# A nanobody against a bacterial BrnT family toxin

The target was a bacterial BrnT family toxin: MNFEWDINKNISNQQKHGITFEEAQSIFDDLSAIIFEDNRFAYGEYRCIIIGQIYLETIQKYILGVVVYTERADTIRIISARKASKQERRLYE

The starting nanobody, numbered sequentially along its chain: QLQLVESGGGLVQAGGSMRLSCAASRNISRLYTGWHRQAPGKQRELVAKISDSGTGYADSVKGRFTISRDNTKNTVYLQMNSLKVEDTAVYYCAALDFFRAANYWGQGTQVTVSS

Predicted complex (target, then binder):
């Protein structure tokens, strides 16, 4: 499985949320993840939302996160990554 | 729509072996597939997973369980060796389709390991 992202988005996501897109890739290893379409997508593309476990290198543990992504052929493009809210955590449990 | 049907469960003595199968109703080659289990009174846990990029196992089953799949038969397998009483659980087949944003689960098959 191949991943891509905008380098500037990765930097801003780390500054805003404390999560790199390299770390966010680990959410796609969570077979218990919940996935659904994001109807609020940017013009011209469909986006998907995945709720699952993200491994954070800085604290050496998993957190429950939310990643927004889109597909391009065989590549996953990561758009954003953040910690899950309490409400989103209830969906995962 | 994807249907998953588990088979191969049953009763086995500790130290024995068992093979579970998960038949899919269509092609699974691009899916992230695997097995979870749920023991009585416990939360469901990941056992093993397989995709194009490789396999993964829970620490409790490493070296004893092997996941594989046959894309021509749309089937995922779990070979369980050196079974222990604590492996007793309902085993669920699961699949994720990241590109269609969908999750799929089988109905489960009971595995009981007696001493």
């Amino acid at each position: 499985m191949n991943f891509e992202w905008d380098i500037n988005k990765n930097i801003s996501n780390q500054q805003k949320h404390g999560i790199t897109f390299e770390e966010a890739q680990s959410i796609f290893d969570d077979l218990s993840a919940i996935i659904f379409e994001d109807n609020r997508f940017a013009y011209g593309e469909y986006r998907c939302i995945i709720i699952g476990q993200i491994y954070l290198e800085t604290i050496q543990k998993y957190i429950l996160g939310v990643v927004v992504y889109t597909e391009r052929a065989d590549t996953i493009r990561i758009i954003s990554a953040r910690k899950a809210s309490k409400q989103e955590r209830r969906l995962y449990e | 729509q994807l249907q998953l049907v588990e088979s191969g469960g049953g009763l086995v003595q500790a130290g024995g072996s068992m093979r579970l199968s998960c038949a899919a109703s269509r092609n699974i080659s691009r899916l992230y597939t695997g097995w979870h289990r749920q023991a009585p009174g416990k939360q469901r846990e990941l056992v093993a997973k397989i995709s194009d990029s490789g396999t993964g196992y829970a620490d409790s089953v490493k070296g004893r369980f092997t996941i594989s799949r046959d894309n021509t038969k749309n089937t995922v397998y779990l070979q369980m060796n050196s079974l222990k009483v604590e492996d007793t659980a309902v085993y669920y087949c699961a699949a994720l389709d990241f590109f269609r944003a969908a999750n799929y689960w089988g109905q489960g098959t009971q595995v009981t390991v007696s001493s």

All structures, and all judgments of whether a change strengthened, weakened or preserved binding, were computed rather than measured.

## Polar contacts and the target's strands

The first mutant combined K49H in CDR2 with N103F in CDR3. Both original residues hydrogen-bonded to the target's backbone, K49 at D29 and N103 at A33 and I35. With these changes, predicted binding went down relative to the starting design, which remained the baseline. The mutant could not be placed reliably on the target. Histidine has less reach than lysine, and phenylalanine lacks asparagine's polar amide, so either change may have cost a hydrogen bond.

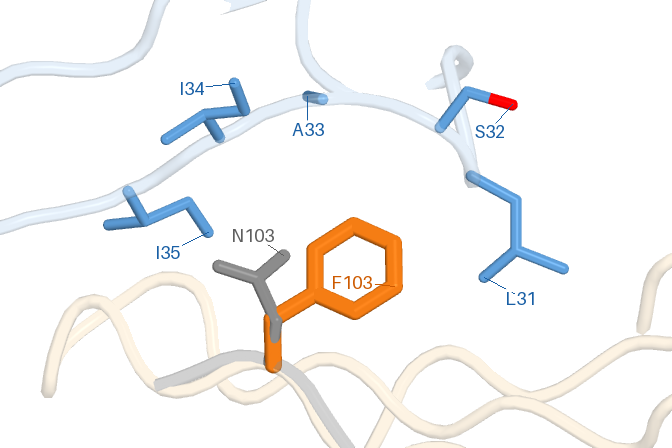
N103F laid onto the earlier pose, with the old side chain gray, the new one orange and target residues L31 to I35 blue. These views use one predicted model apiece and draw its polar contacts as dashes; the text follows the consensus of the predictions, so the two can differ.

Next came R30N in CDR1 and A101P in CDR3. R30 formed a salt bridge with target D74, while A101 lay against target I35, F36, E37 and C48. Our model estimated that the pair boosted binding, and both changes entered the baseline. N30 made no lasting contact with the target, and P101 kept alanine's partners. Proline restricts the backbone, so it may have steadied CDR3, though this mutant alone could not assign the credit.

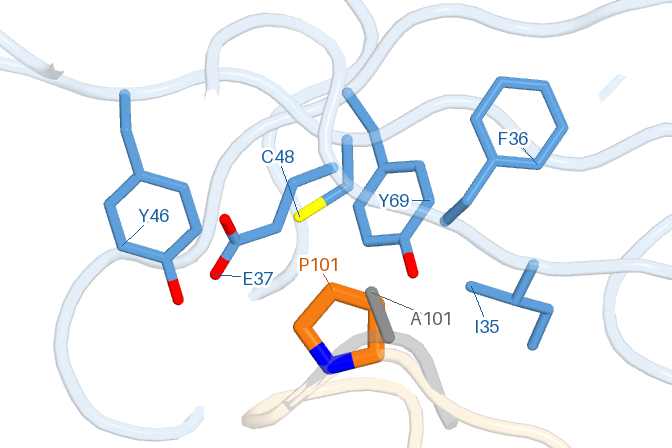
A101P beside target I35, F36, E37 and C48.

F99Y and P101V both altered CDR3, where F99 rested on target E71, D74 and I76, and P101 on target I35, F36, E37 and C48. In terms of predicted binding, they made the nanobody far inferior to the baseline. No dependable arrangement of the complex emerged. The added hydroxyl, the branched valine or both could have disturbed the fit.

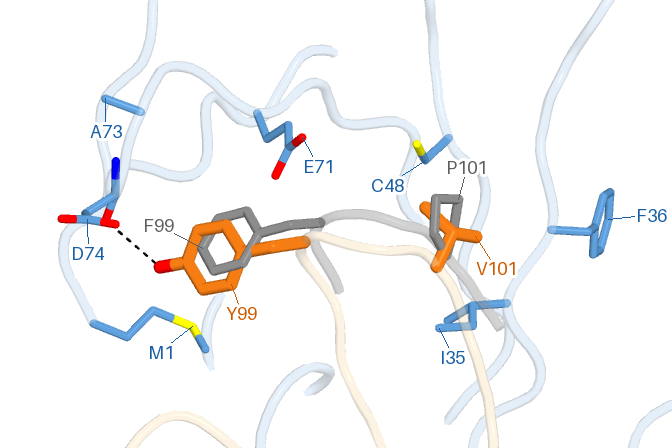
P101V and F99Y with target I35, F36, C48, E71 and D74.

P101K changed only the proline, at its contact with target I35, F36, E37 and C48. Relative to the baseline, computed affinity was sharply lowered, and the binding geometry became uncertain. Nearby target E37 might seem a natural partner for lysine, but a long, charged side chain probably suited this partly nonpolar patch less well than a compact one.

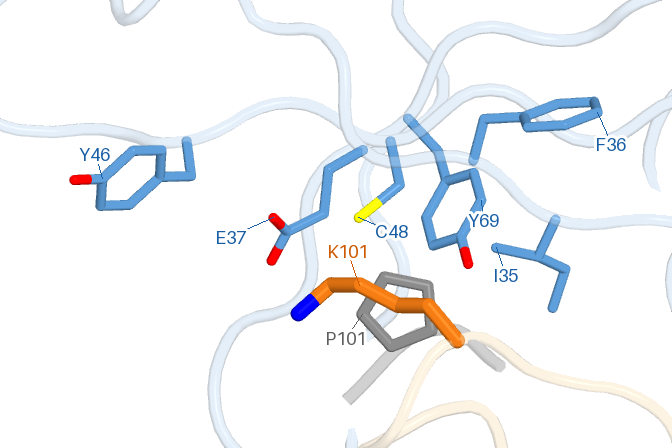
P101K near target I35, E37, Y46 and C48.

## CDR3 and the hydrophobic surface

F98M replaced a CDR3 ring that nestled among target M1, F28, I35 and I50, at a position also linked to target Y69 by a backbone hydrogen bond. Against the baseline, this mutant lost heavily on predicted affinity. Its contacts could not be established. Methionine is also hydrophobic, so the result suggested that the site favored the broad, rigid shape of phenylalanine.

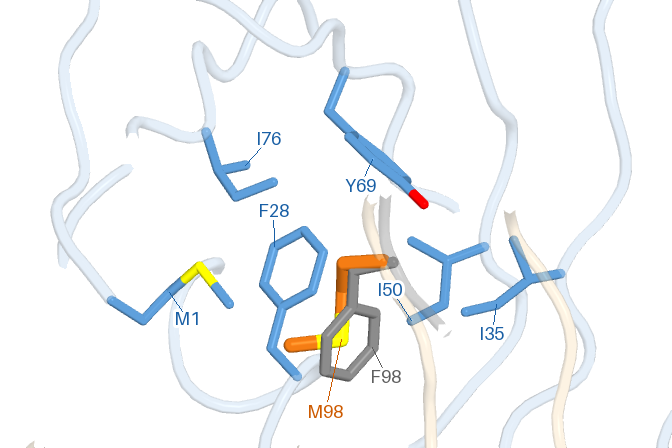
F98M among target M1, F28, I35, I50 and Y69.

L96V shortened a CDR3 side chain that leaned on target L31. Modelled binding after this change was much worse than that of the baseline, and the nanobody had no well-defined position. Valine is one carbon smaller and branches closer to the backbone, so it may have fallen short of the target or shifted the loop carrying F98.

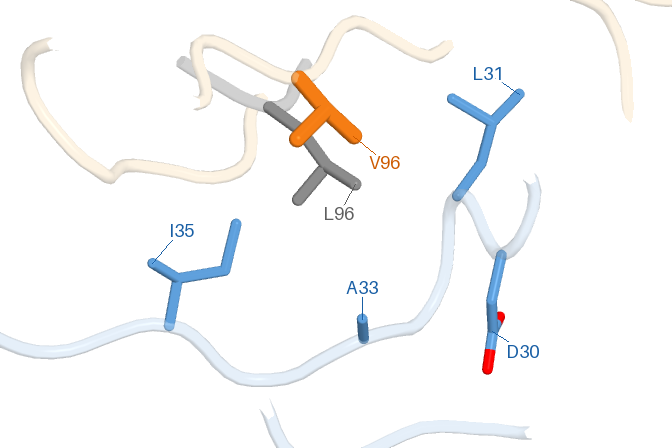
L96V with target D30, L31, A33 and I35.

L96Y and F98Y put tyrosines at both positions, replacing the leucine against target L31 and the phenylalanine against target M1, F28, I35 and I50. Predicted binding went down steeply. There was no trustworthy complex to inspect, but extra bulk at 96 or a hydroxyl buried without a partner at 98 could have been responsible.

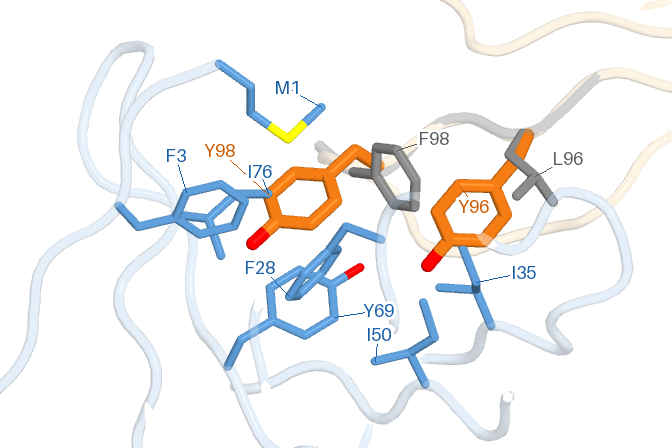
F98Y and L96Y laid onto the earlier pose, near target M1, F28, I35 and I50.

L96G and F98E removed the side chain touching target L31 and put an acid where the ring had met target F28 and its neighbors. Our model estimated that this greatly diminished binding, and it left the orientation unresolved. Glycine offers little packing surface and loosens a loop, while burying a charge is costly. Either could have explained the loss.

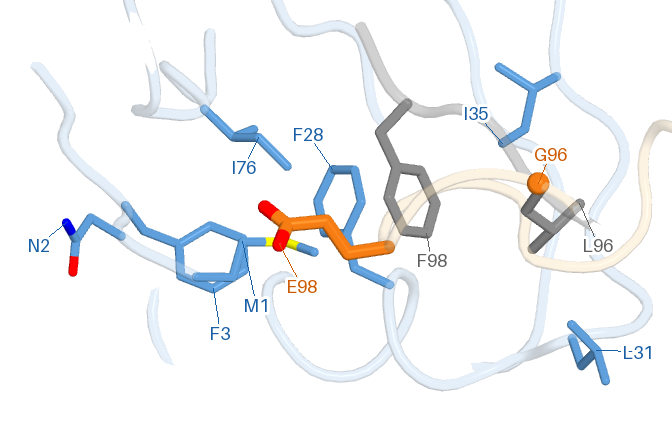
F98E and L96G laid onto the earlier pose, near target M1, F28, L31 and I35.

L96A came with N103P, altering both the contact with target L31 and the hydrogen bonds to the backbone of target A33 and I35. For binding the target, the pair was predicted to make the nanobody far inferior to the baseline. No clear binding mode was found. Alanine probably left a gap, and proline, which has no hydrogen-bond donor, was an unlikely substitute for asparagine.

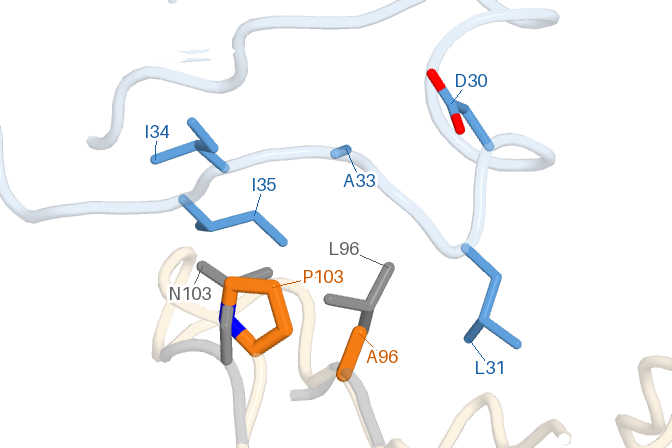
N103P and L96A laid onto the earlier pose, beside target L31, A33 and I35.

L96W and F98W enlarged the leucine on target L31 and the ring among target M1, F28, I35 and I50. Expected affinity was greatly lowered relative to the baseline, and neither tryptophan could be located with confidence against the target. Together they may have been more than the space could hold, since added hydrophobic surface helps only when it fits.

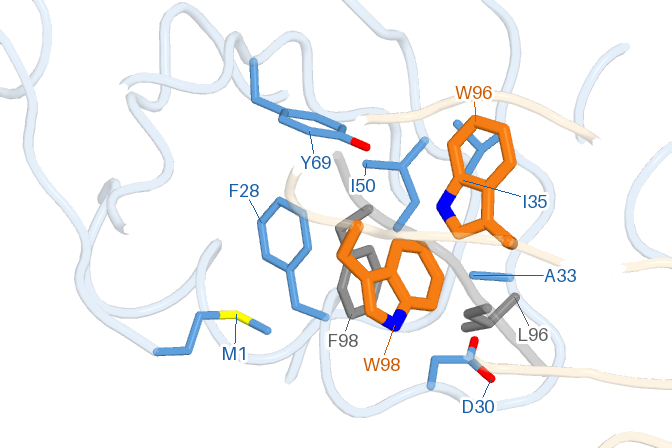
F98W and L96W with target M1, F28, A33, I35 and I50.

## Around target I35 and L31

A102L enlarged a CDR3 residue that only grazed target I35. Against the baseline, the mutant lost by a wide margin on computed affinity. Its placement was uncertain, and so faint an original contact did not explain the loss. Leucine might have crowded the target or reshaped CDR3.

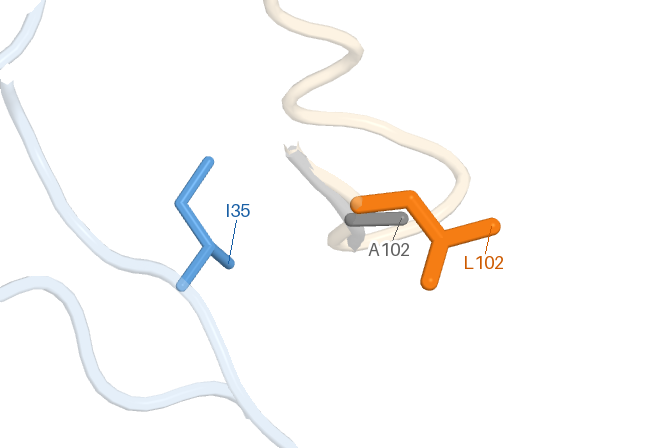
A102L next to target I35.

G34F added a ring in CDR1, where glycine had just brushed target L31. Predicted binding afterward was far worse than that of the baseline, with no settled geometry for the complex. Binder Y32, H36, L46, A94 and L96 had surrounded that target leucine from the start, so there may have been no room for another large side chain.

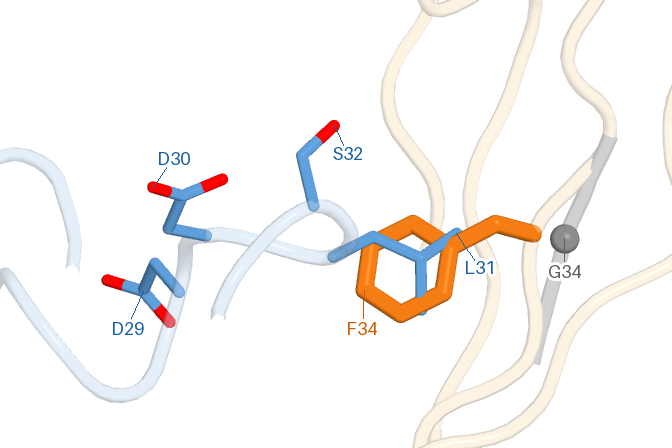
G34F laid onto the earlier pose, facing target D29 to S32.

## CDR3 along the target's strands

L96Y returned, now with P101W, changing the residues that touched target L31 and the patch of target I35, F36, E37 and C48. Modelled binding dropped a long way. The new contacts could not be read reliably. Crowding by either aromatic side chain was plausible, as was the loss of proline's constraint.

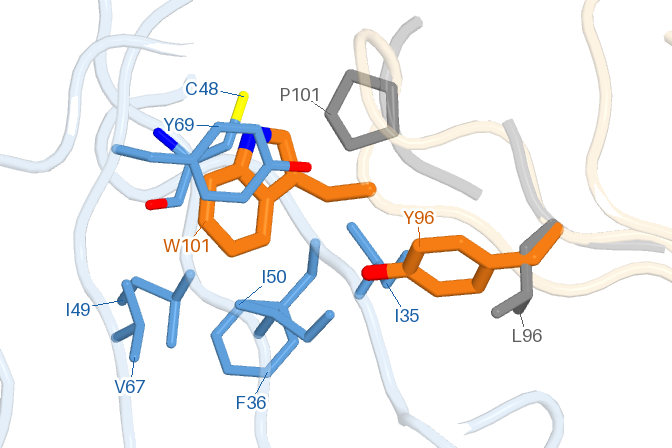
P101W and L96Y laid onto the earlier pose, near target I35, F36, C48 and I50.

P101A restored the starting residue against target I35, F36, E37 and C48, while the binder kept N30. Our model estimated that this diminished binding, so proline stayed. Alanine still touched target I35, F36 and C48, but no longer E37. This reversal isolated a benefit of proline. Because alanine had reached target E37 in the starting design, that contact was a weak explanation, and a stiffer loop or snugger packing seemed more likely.

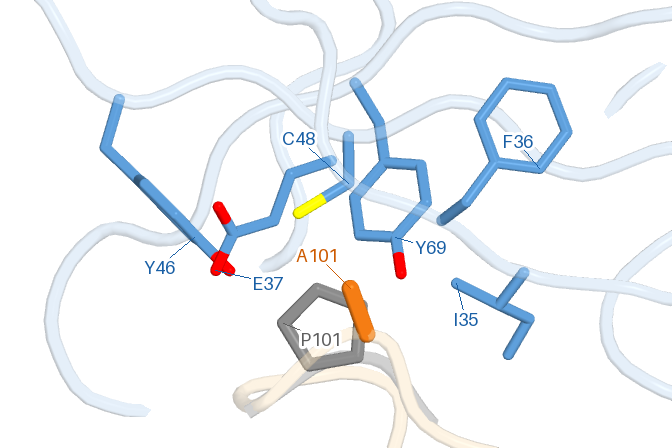
P101A beside target I35, F36, E37 and C48.

F99K and N103E introduced charges where F99 lay on target E71, D74 and I76 and N103 bonded to the backbone of target A33 and I35. In computed binding, they left the nanobody far inferior to the baseline. No convincing complex was obtained. Any attraction between lysine and the target's acids apparently failed to offset losing the ring, the amide or both.

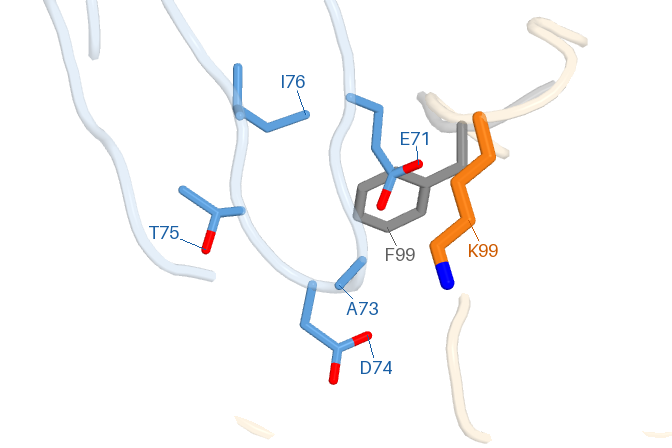
F99K near target E71, D74, T75 and I76.

F99Y and N103I changed the same two residues, the ring over target E71, D74 and I76 and the amide facing target A33 and I35. Relative to the baseline, predicted affinity was much lower, and the nanobody's position was again in doubt. Isoleucine's side chain cannot form hydrogen bonds, which offered one explanation, but F99Y was never tested alone and could also have contributed.

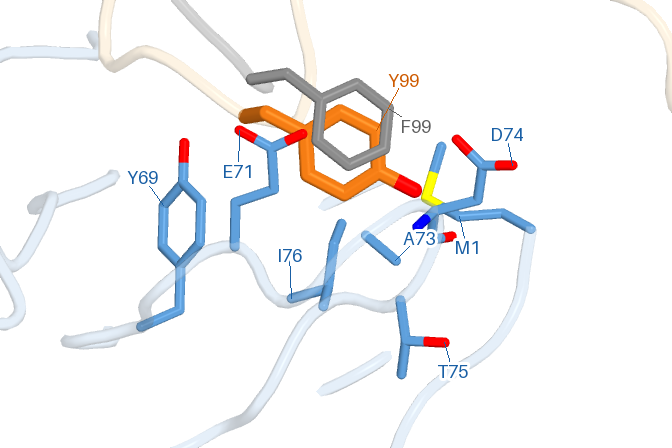
F99Y laid onto the earlier pose, near target E71, D74 and I76.

## CDR1 and target D29 to L31

Y32L replaced a CDR1 tyrosine that pressed against target D29 and L31 and hydrogen-bonded to the backbone of D29. Against the baseline, this mutant won by a wide margin on predicted affinity and became the new baseline. L32 gave up the hydrogen bond but touched target D30 as well as D29 and L31. Elsewhere, P101 lost its contact with target E37. The smaller leucine may have let the two surfaces settle together more comfortably, although the contacts alone did not explain so large a gain.

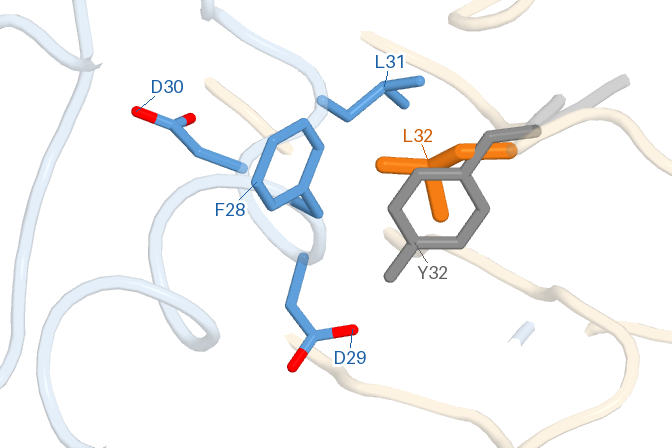
Y32L with target F28, D29, D30 and L31.

## What this target wants from a binder

The best design carried R30N, A101P and Y32L, and was predicted to bind far better than the start, through a confidently modelled interface: QLQLVESGGGLVQAGGSMRLSCAASRNISNLLTGWHRQAPGKQRELVAKISDSGTGYADSVKGRFTISRDNTKNTVYLQMNSLKVEDTAVYYCAALDFFRPANYWGQGTQVTVSS

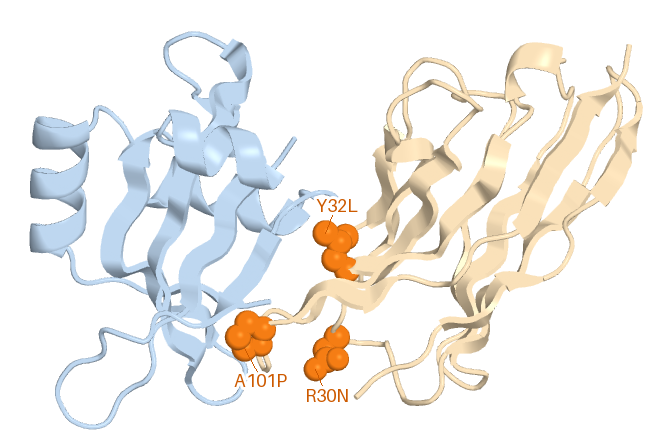
The whole final complex, with the target pale blue, the binder pale orange and the side chains that differ from the start as orange spheres.

The predictions favored closely fitted, largely nonpolar packing around target L31 and I35. Binder L32, H36, L46, K49, A94 and L96 enclosed target L31, with leucine preferred over tyrosine at 32 and over valine at 96. Phenylalanine was the best residue tried at 98, among target M1, F28, I35 and I50, and compact proline the best at 101, against target I35 and C48.

The favored design also kept F99 against target E71 and D74 to I76, along with hydrogen bonds from H36 to target S32 and from K49 and N103 to the backbone of target D29 and I35. The case for these was less direct, since H36 was never changed and the others were changed only in pairs. The salt bridge from binder R30 appeared dispensable.

The predictions argued against bulk at binder G34 and A102, lysine at 101, and the tested combinations that brought charges or larger rings into CDR3. Even the conservative L96V and F98M were strongly disfavored, suggesting that a hydrophobic side chain also needed the appropriate shape.